# Interface mutations in a nanobody designed against TadA

The target is TadA, the ATPase component of the bacterial Flp pilus assembly complex; the sequence used may represent a single domain. The site spans helices, strands and loops, and mixes hydrophobic side chains with polar and charged ones.

Target sequence: MVAALRTIMDPSLNIITVEDPVEYFIEGARQVKLNPKLDFEGALRAILRHDPDIVMVGEMRDKTTAEIAIKLANTGHLTLSTLHTNDAPSALSRLFKMGVEPFLIAYSVNIVVAQRLIRKLCTRCRAKVKDLDRVALGKLGLSEQEIDAGTFFRPVGCIDCLKGYKGRVAIHEALYFSRDIRQLILNAGDSINEEALRQMAIDNGMVTLRQRALDLLKTGVTSIDEVTAATSED

Starting nanobody (VHH): QVQLVESGGGLVQSGDSLRLSCTASGRSIILFVMGWYRQAPGKRRELVADIFIPPLINYADSVKGRFTISRDNTKDTVYLQMNSLKPEDTAVYYCNARDLRSGEDYWGKGTQVTVSS

Predicted complex (target, then binder):
């Protein structure tokens, strides 16, 4: 979240956070800590008094925190928050399981972004894969043409890296709440069909975490094992 | 409250390039997801590309590698660079702005792109 917030920082933007606790100080942001003397209603009133451009609510661990974020989103401000989920469709299932009303999800959430960190191969010691496991690559989602055109590497290990890896890169998928996505949420009953949601998002243009990871694999930035581990549904 | 004006469409030959522009007025686009959609005769409107911040860029499979979306927030303008155009790219191209604060969509009137063989 902090890295994403820093990416969209602009001196003309008024940014406020609501956190419990504040773990990192962010230059140019007002960081509000919730405590027994500053409850939800007081925090909301204080935030709205400043007319912020962006509000960040700390991780949504339970229904109470999720409802705070939703109420702030309904005031017409860009509200950012986080969930621990595997991908963008799973975030909606998590909100359902927390007991957030489907109506509130459908009309208060505008985008869900899932992020993964993938280890990068060490450029000093990585080795080209001689005998590609074309079946495994096909199961990951690569076409025969992509396999033929790609350059695939494996980790080796050297003094400059950790077991063949050095550094990480982020991959993202973004699920935008189109009208059809909102309708699917409203009609879901007590649980959402994640596969239907994923397919609808893909049909609407979402590039999945798996596809982002495969792009890194094809150019030798990461390994087959990293793509499998980072984008497995397990 | 946001008005979108597209420009840069026209008639070109297969293999040519075009650059579409969309300029927004009314509000800064910094907190908007900007996008290009297209609709060919007899087909549904489809996403071509969208962009918010650098890691959040999407392309339709049919245009990946040929088209590039970019934005200039200081000019409130989004661009679509279209290379290696094909007759299948013939459509009306629409600019879209989605306000991340409210979820509201705004649409331009569209610009015609025609690619002759």
């Amino acid at each position: 979240m902090v890295a994403a917030l820093r990416t969209i920082m602009d001196p003309s933007l008024n940014i406020i956070t609501v956190e419990d606790p504040v773990e990192y100080f962010i230059e140019g942001a007002r960081q509000v800590k919730l405590n027994p003397k500053l409850d939800f209603e007081g925090a909301l009133r204080a935030i709205l008094r400043h007319d912020p451009d962006i509000v960040m609510v700390g991780e949504m661990r339970d229904k109470t925190t999720a409802e705070i974020a939703i109420k702030l989103a309904n005031t017409g401000h860009l509200t950012l928050s986080t969930l621990h989920t595997n991908d963008a469709p799973s975030a909606l299932s998590r909100l359902f399981k927390m007991g957030v009303e489907p109506f509130l999800i459908a009309y208060s959430v505008n985008i869900v972004v899932a992020q993964r960190l993938i280890r990068k191969l060490c450029t000093r010691c990585r080795a080209k894969v001689k005998d590609l496991d074309r079946v495994a690559l096909g199961k990951l989602g690569l076409s025969e043409q992509e396999i033929d055109a790609g350059t695939f590497f494996r980790p080796v290990g050297c003094i400059d890296c950790l077991k063949g890896y050095k550094g990480r890169v982020a991959i993202h998928e973004a699920l935008y709440f189109s009208r059809d996505i909102r309708q699917l949420i409203l009609n879901a009953g007590d649980s959402i069909n994640e596969e239907a949601l994923r397919q609808m998002a893909i049909d609407n243009g979402m590039v999945t975490l798996r596809q982002r990871a495969l792009d890194l694999l094809k150019t030798g930035v990461t390994s087959i094992d990293e793509v499998t581990a980072a984008t497995s549904e397990d | 409250q946001v008005q979108l004006v597209e420009s840069g469409g026209g008639l070109v030959q297969s293999g040519d390039s075009l650059r579409l522009s969309c300029t927004a007025s009314g509000r800064s686009i910094i907190l908007f997801v900007m996008g290009w959609y297209r609709q060919a005769p007899g087909k549904r409107r489809e996403l071509v590309a969208d962009i918010f911040i650098p890691p959040l860029i999407n392309y339709a499979d049919s245009v990946k590698g040929r088209f590039t979306i970019s934005r200039d927030n200081t000019k409130d303008t989004v661009y679509l660079q279209m290379n290696s155009l094909k007759p299948e790219d013939t459509a009306v191209y629409y600019c879209n702005a989605r306000d991340l604060r409210s979820g509201e969509d705004y649409w331009g009137k569209g610009t015609q792109v025609t690619v002759s063989s």

Numbering is sequential along each chain and follows no antibody scheme. All structures and changes in binding are computational predictions, and none has been checked by measurement. Each step mutates the incumbent, the best nanobody so far, and is compared with it. Mutations carry forward only when the variant ranks higher.

## CDR2 and the Arg101 contact

Step 1 introduces F52Y+P55K in CDR2, where Phe52 grazes target Ile8 and Tyr176 and Pro55 rests against target His172. The variant ranks lower. It cannot be placed reliably on the target, so its contacts are unknown. Trading a rigid proline for a flexible, charged lysine may loosen the loop, although the added hydroxyl at position 52 could also contribute.

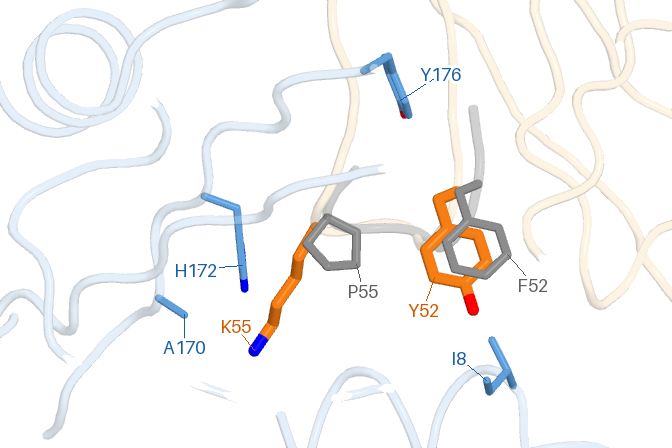
F52Y+P55K near target Ile8, His172 and Tyr176, with old side chains in gray, new ones in orange and target residues in blue. In every panel, a dashed line is a polar contact in that particular model; a bond that most other predictions lack is treated as absent in the text.

Step 2, I53G+R101K, alters Ile53, which contacts target Thr7, and Arg101 of CDR3, which lies against target His77 and Leu78. Predicted affinity decreases, and no dependable pose emerges. Glycine removes a packing side chain, while lysine keeps the charge but lacks arginine's flat guanidinium group; either loss may matter.

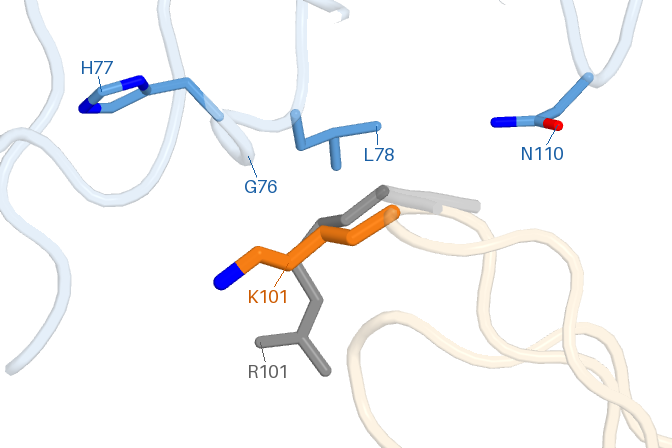
R101K beside target Gly76, His77, Leu78 and Asn110.

Step 3 changes the same contacts with target Thr7, His77 and Leu78 through I53L+R101L. This pair is predicted to weaken binding, and the binding geometry is uncertain. Since Ile53 is replaced conservatively here, loss of the arginine is a plausible common cause in steps 2 and 3, though neither isolates it.

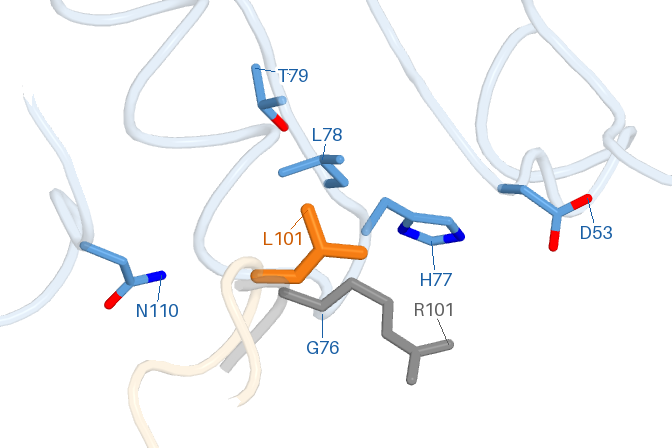
R101L laid onto the incumbent's pose, near target Gly76, His77 and Leu78.

In step 4, L56R+Y59I replaces Leu56, which sits against target Val113 and His172, and Tyr59, which only brushes target Val207. The design ranks lower and has no reliable placement. A charged arginine probably suits the nonpolar surface of Val113 poorly, but its effect cannot be separated from that of Y59I.

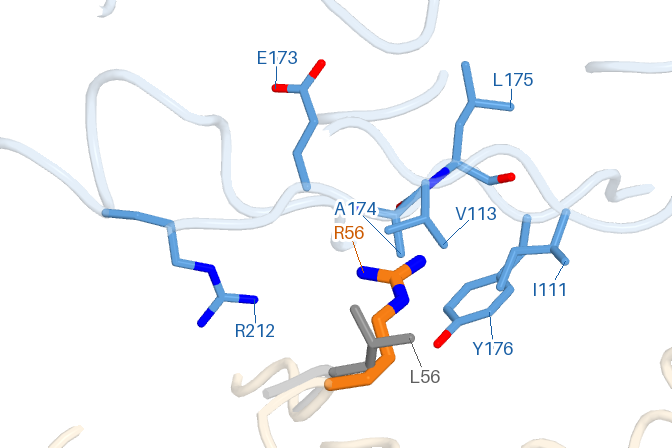
L56R laid onto the incumbent's pose, among target Ile111, Val113, Tyr176 and Arg212.

## Around target Tyr176 and His172

Step 5 combines CDR1 and CDR3 mutations in V33P+R98K. Val33 packs against target Tyr176, which Arg98 scarcely reaches. Predicted affinity increases, and the variant becomes the incumbent. Pro33 keeps the tyrosine contact and Lys98 now shares it. The proline ring and the lysine methylenes may together offer the aromatic ring a better nonpolar surface, with neither mutation credited alone.

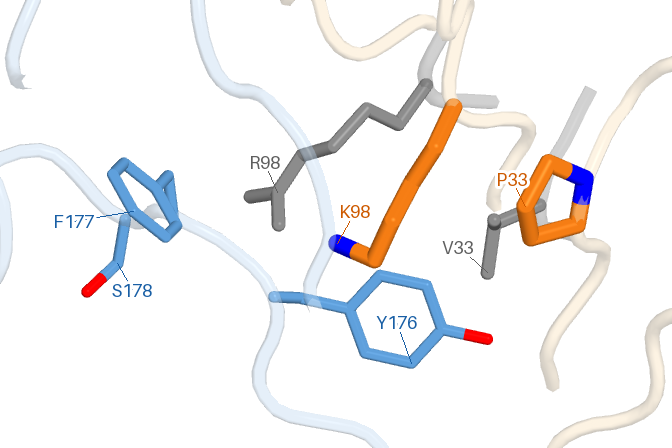
V33P+R98K beside target Tyr176, Phe177 and Ser178.

Step 6 makes the single mutation P55L at the CDR2 contact with target His172. The variant ranks far lower, and its pose is unresolved. Because leucine is also nonpolar, the result suggests that proline's compact shape or backbone constraint matters here, which would also fit step 1.

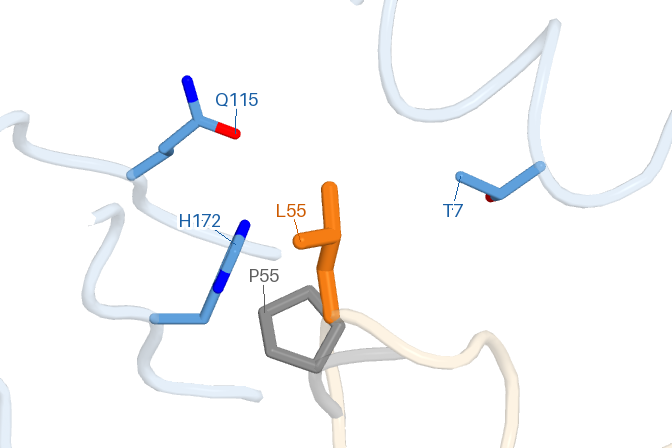
P55L with target Thr7, Gln115 and His172.

## CDR1, CDR3 and the surface around target Leu78

Step 7 applies R101H+G103Q to CDR3. In the incumbent, Arg101 lies along target Gly76, His77 and Leu78, and Gly103 lightly touches target Asn110 and Arg182. Predicted affinity decreases sharply, with no trustworthy model of the new contacts. Histidine may lack the reach of arginine, and glutamine may restrict a loop conformation that glycine allows.

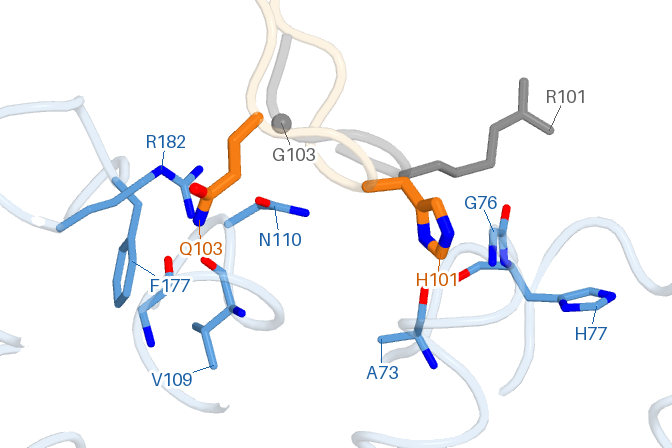
R101H+G103Q laid onto the incumbent's pose, near target Gly76, His77, Asn110 and Arg182.

Step 8 is L100P. Leu100 packs against target Ile111, and its backbone forms a hydrogen bond to target Asn110. The mutation is predicted to weaken binding greatly, and the complex cannot be modelled with confidence. Proline lacks an amide hydrogen and restricts the backbone, so it could disturb both the hydrogen bond and the packing.

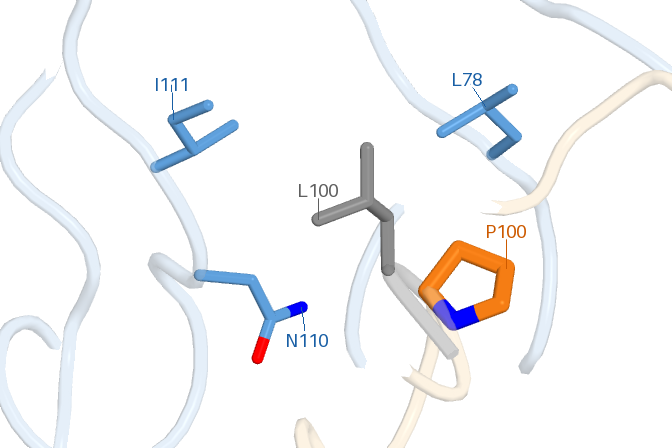
P100 in place of leucine (L100P), next to target Leu78, Asn110 and Ile111.

Step 9, L31G, removes a CDR1 side chain nestled against target Leu13, Ile54 and Leu78. The result ranks far lower and yields no settled pose. Glycine would leave this hydrophobic cluster uncovered and make the loop more flexible, which likely accounts for the loss.

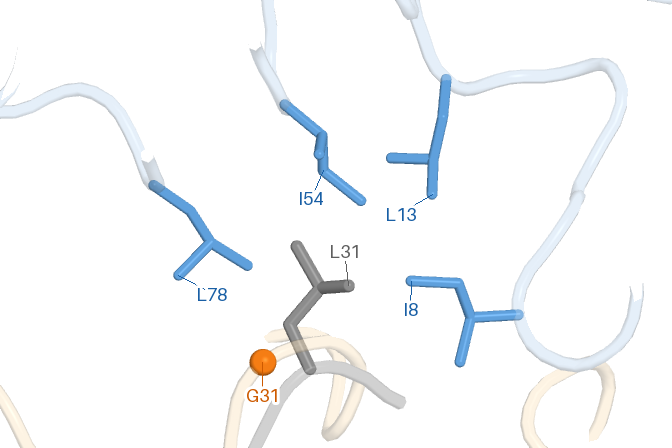
L31G with target Ile8, Leu13, Ile54 and Leu78.

In step 10, I30V+K98N shortens Ile30, which contacts target Asp10, and Lys98, which lies against target Tyr176. A large decrease in predicted affinity follows, and the new contacts are undetermined. Asparagine lacks the long aliphatic stretch that lysine presents to the ring, and valine offers less surface than isoleucine, so either could reduce packing.

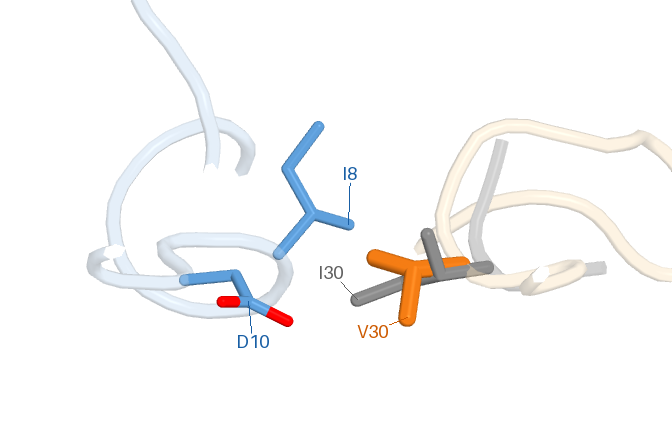
I30V near target Ile8 and Asp10.

Step 11 introduces P54V+L100I. Pro54 of CDR2 rests on target Thr7, while Leu100 engages target Asn110 and Ile111. The variant ranks far lower, without a reliable binding orientation. Valine may relax the CDR2 turn, and isoleucine, which branches closer to the backbone than leucine, may fit poorly at position 100.

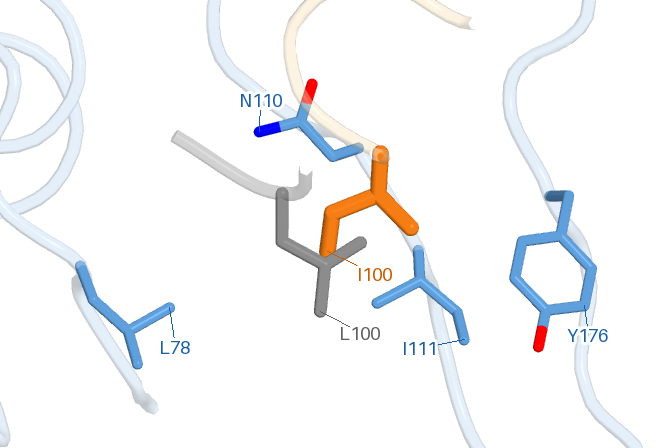
L100I among target Leu78, Asn110, Ile111 and Tyr176.

## The CDR2 flank and the hydrophobic contacts

Step 12 makes I53Q+N58Q in CDR2. Ile53 at this point contacts target Ala4, Thr7 and Ile8, while Asn58 touches target Val207 and forms a hydrogen bond to target Arg212. The pair is predicted to strengthen binding and is carried forward. Gln53 packs only against Ile8. Gln58 stays against Val207 and hydrogen-bonds to its backbone in place of Arg212. The extra methylene plausibly brings the amide within reach of a backbone partner, which is less mobile than an arginine side chain, although I53Q may contribute too.

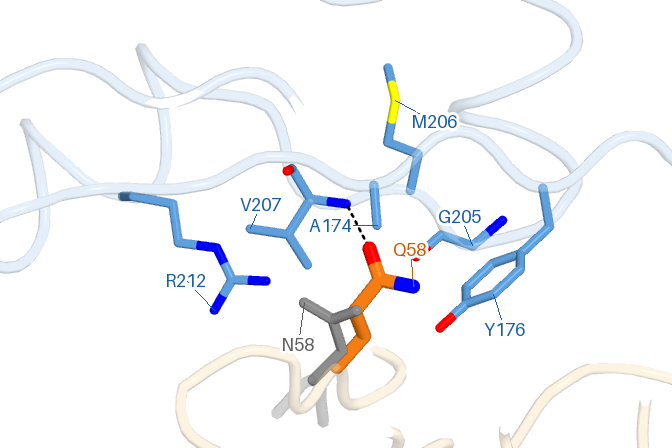
N58Q with target Gly205, Met206, Val207 and Arg212.

Step 13, S28T+Q58N, changes Ser28 of CDR1, which has no persistent target contact, and Gln58, which bonds to the backbone of target Val207. Predicted affinity decreases markedly. Asn58 still touches Val207 but returns its hydrogen bond to target Arg212, and Thr28 gains no steady contact. This supports a preference for glutamine at position 58, though an indirect effect of S28T is not excluded.

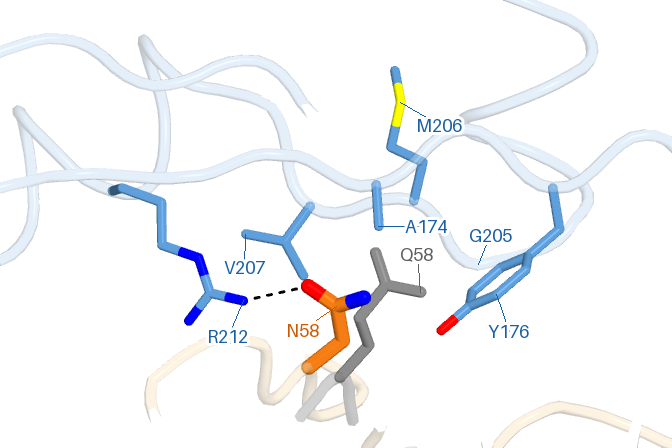
Q58N with target Gly205, Met206, Val207 and Arg212.

Step 14 applies L31M+L100K. Leu31 covers target Leu13, Ile54 and Leu78; Leu100 now packs against target Leu78, Asn110 and Ile111 and retains its backbone hydrogen bond. The design ranks far lower, and no pose is well supported. Lysine would bring a charge onto a largely nonpolar patch, and flexible methionine may fill the neighboring cluster less well than leucine.

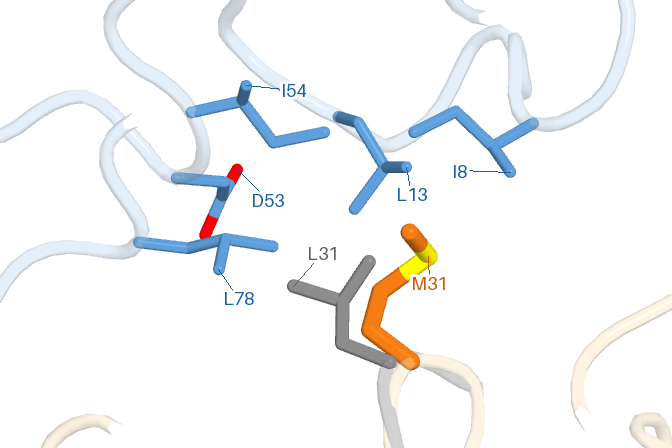
L31M laid onto the incumbent's pose, near target Leu13, Ile54 and Leu78.

Step 15 is Y59A, at a CDR2 residue in marginal contact with target Val207. The variant ranks higher and becomes the incumbent. Ala59 remains just as peripheral, while binder Gln53 gains a contact with target Thr7. Removing the bulky ring may let CDR2 settle differently, but the local contacts do not explain the gain.

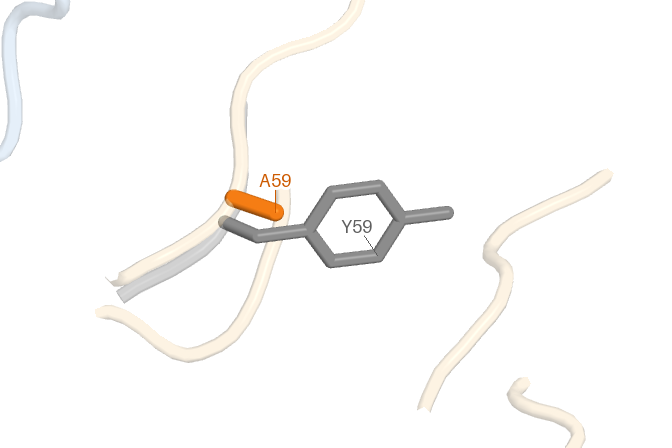
Y59A, with no target residue close enough to be drawn.

Step 16 introduces L100F+G103T. Leu100 contacts target Leu78, Asn110 and Ile111, and Gly103 skims target Asn110 and Arg182. Predicted affinity decreases. Phe100 preserves the packing and backbone hydrogen bond, Thr103 packs against Arg182, and binder Glu104 gains a salt bridge with target Arg179. However, binder Arg101 loses its contacts with target His77 and Leu78. The larger side chains may shift CDR3, giving up contacts worth more than those gained.

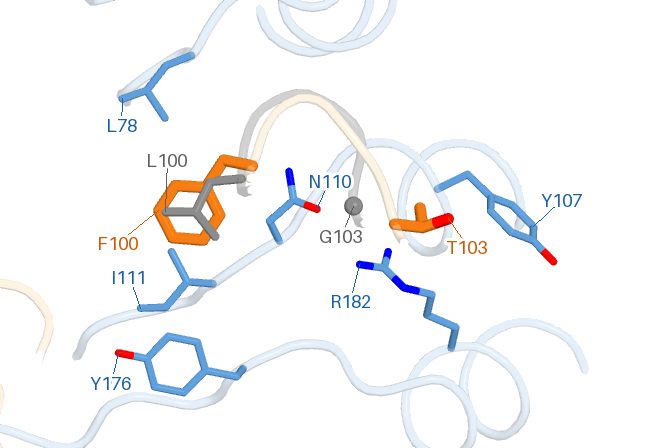
L100F+G103T among target Leu78, Asn110, Ile111 and Arg182.

## The interface as a whole

The best design is that of step 15, carrying V33P+I53Q+N58Q+Y59A+R98K. It ranks far higher than the starting nanobody, and its interface is predicted with moderate confidence.

Final sequence: QVQLVESGGGLVQSGDSLRLSCTASGRSIILFPMGWYRQAPGKRRELVADIFQPPLIQAADSVKGRFTISRDNTKDTVYLQMNSLKPEDTAVYYCNAKDLRSGEDYWGKGTQVTVSS

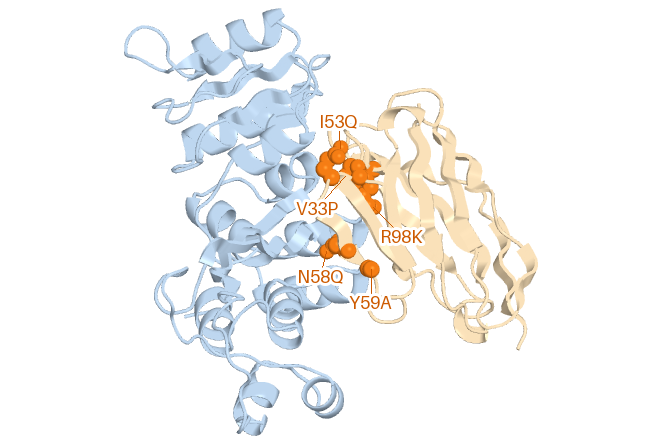
The final complex, with the target in pale blue, the nanobody in pale orange and side chains that differ from the start as orange spheres.

The predictions favor a binder that covers the hydrophobic surface formed by target Ile54, Leu78 and Ile111 with leucines at positions 31 and 100. In CDR3, they also favor a backbone able to hydrogen-bond to target Asn110 and an arginine at 101 lying along target Gly76 to Leu78, although that arginine is only tested in paired mutations. Target Tyr176 is best served by the combined nonpolar surfaces of binder Pro33 and Lys98.

In CDR2, the preferred arrangement has a rigid Pro55 against target His172, an aliphatic Leu56 against target Val113, and Gln58 reaching the backbone of target Val207, together with Gln53 and a small residue at 59. The final model also retains interactions that no step tests: binder Leu47 against target Gly205, a hydrogen bond from the binder Ile57 backbone to target Arg212, and a salt bridge from binder Lys64 to target Asp215.

The predictions most directly disfavor removing the Leu31 side chain, exchanging Pro55 for leucine and placing proline at position 100. Paired mutations further argue against charge at binder positions 56 and 100, and against added bulk in CDR3 that gains peripheral contacts at the expense of those made by Arg101.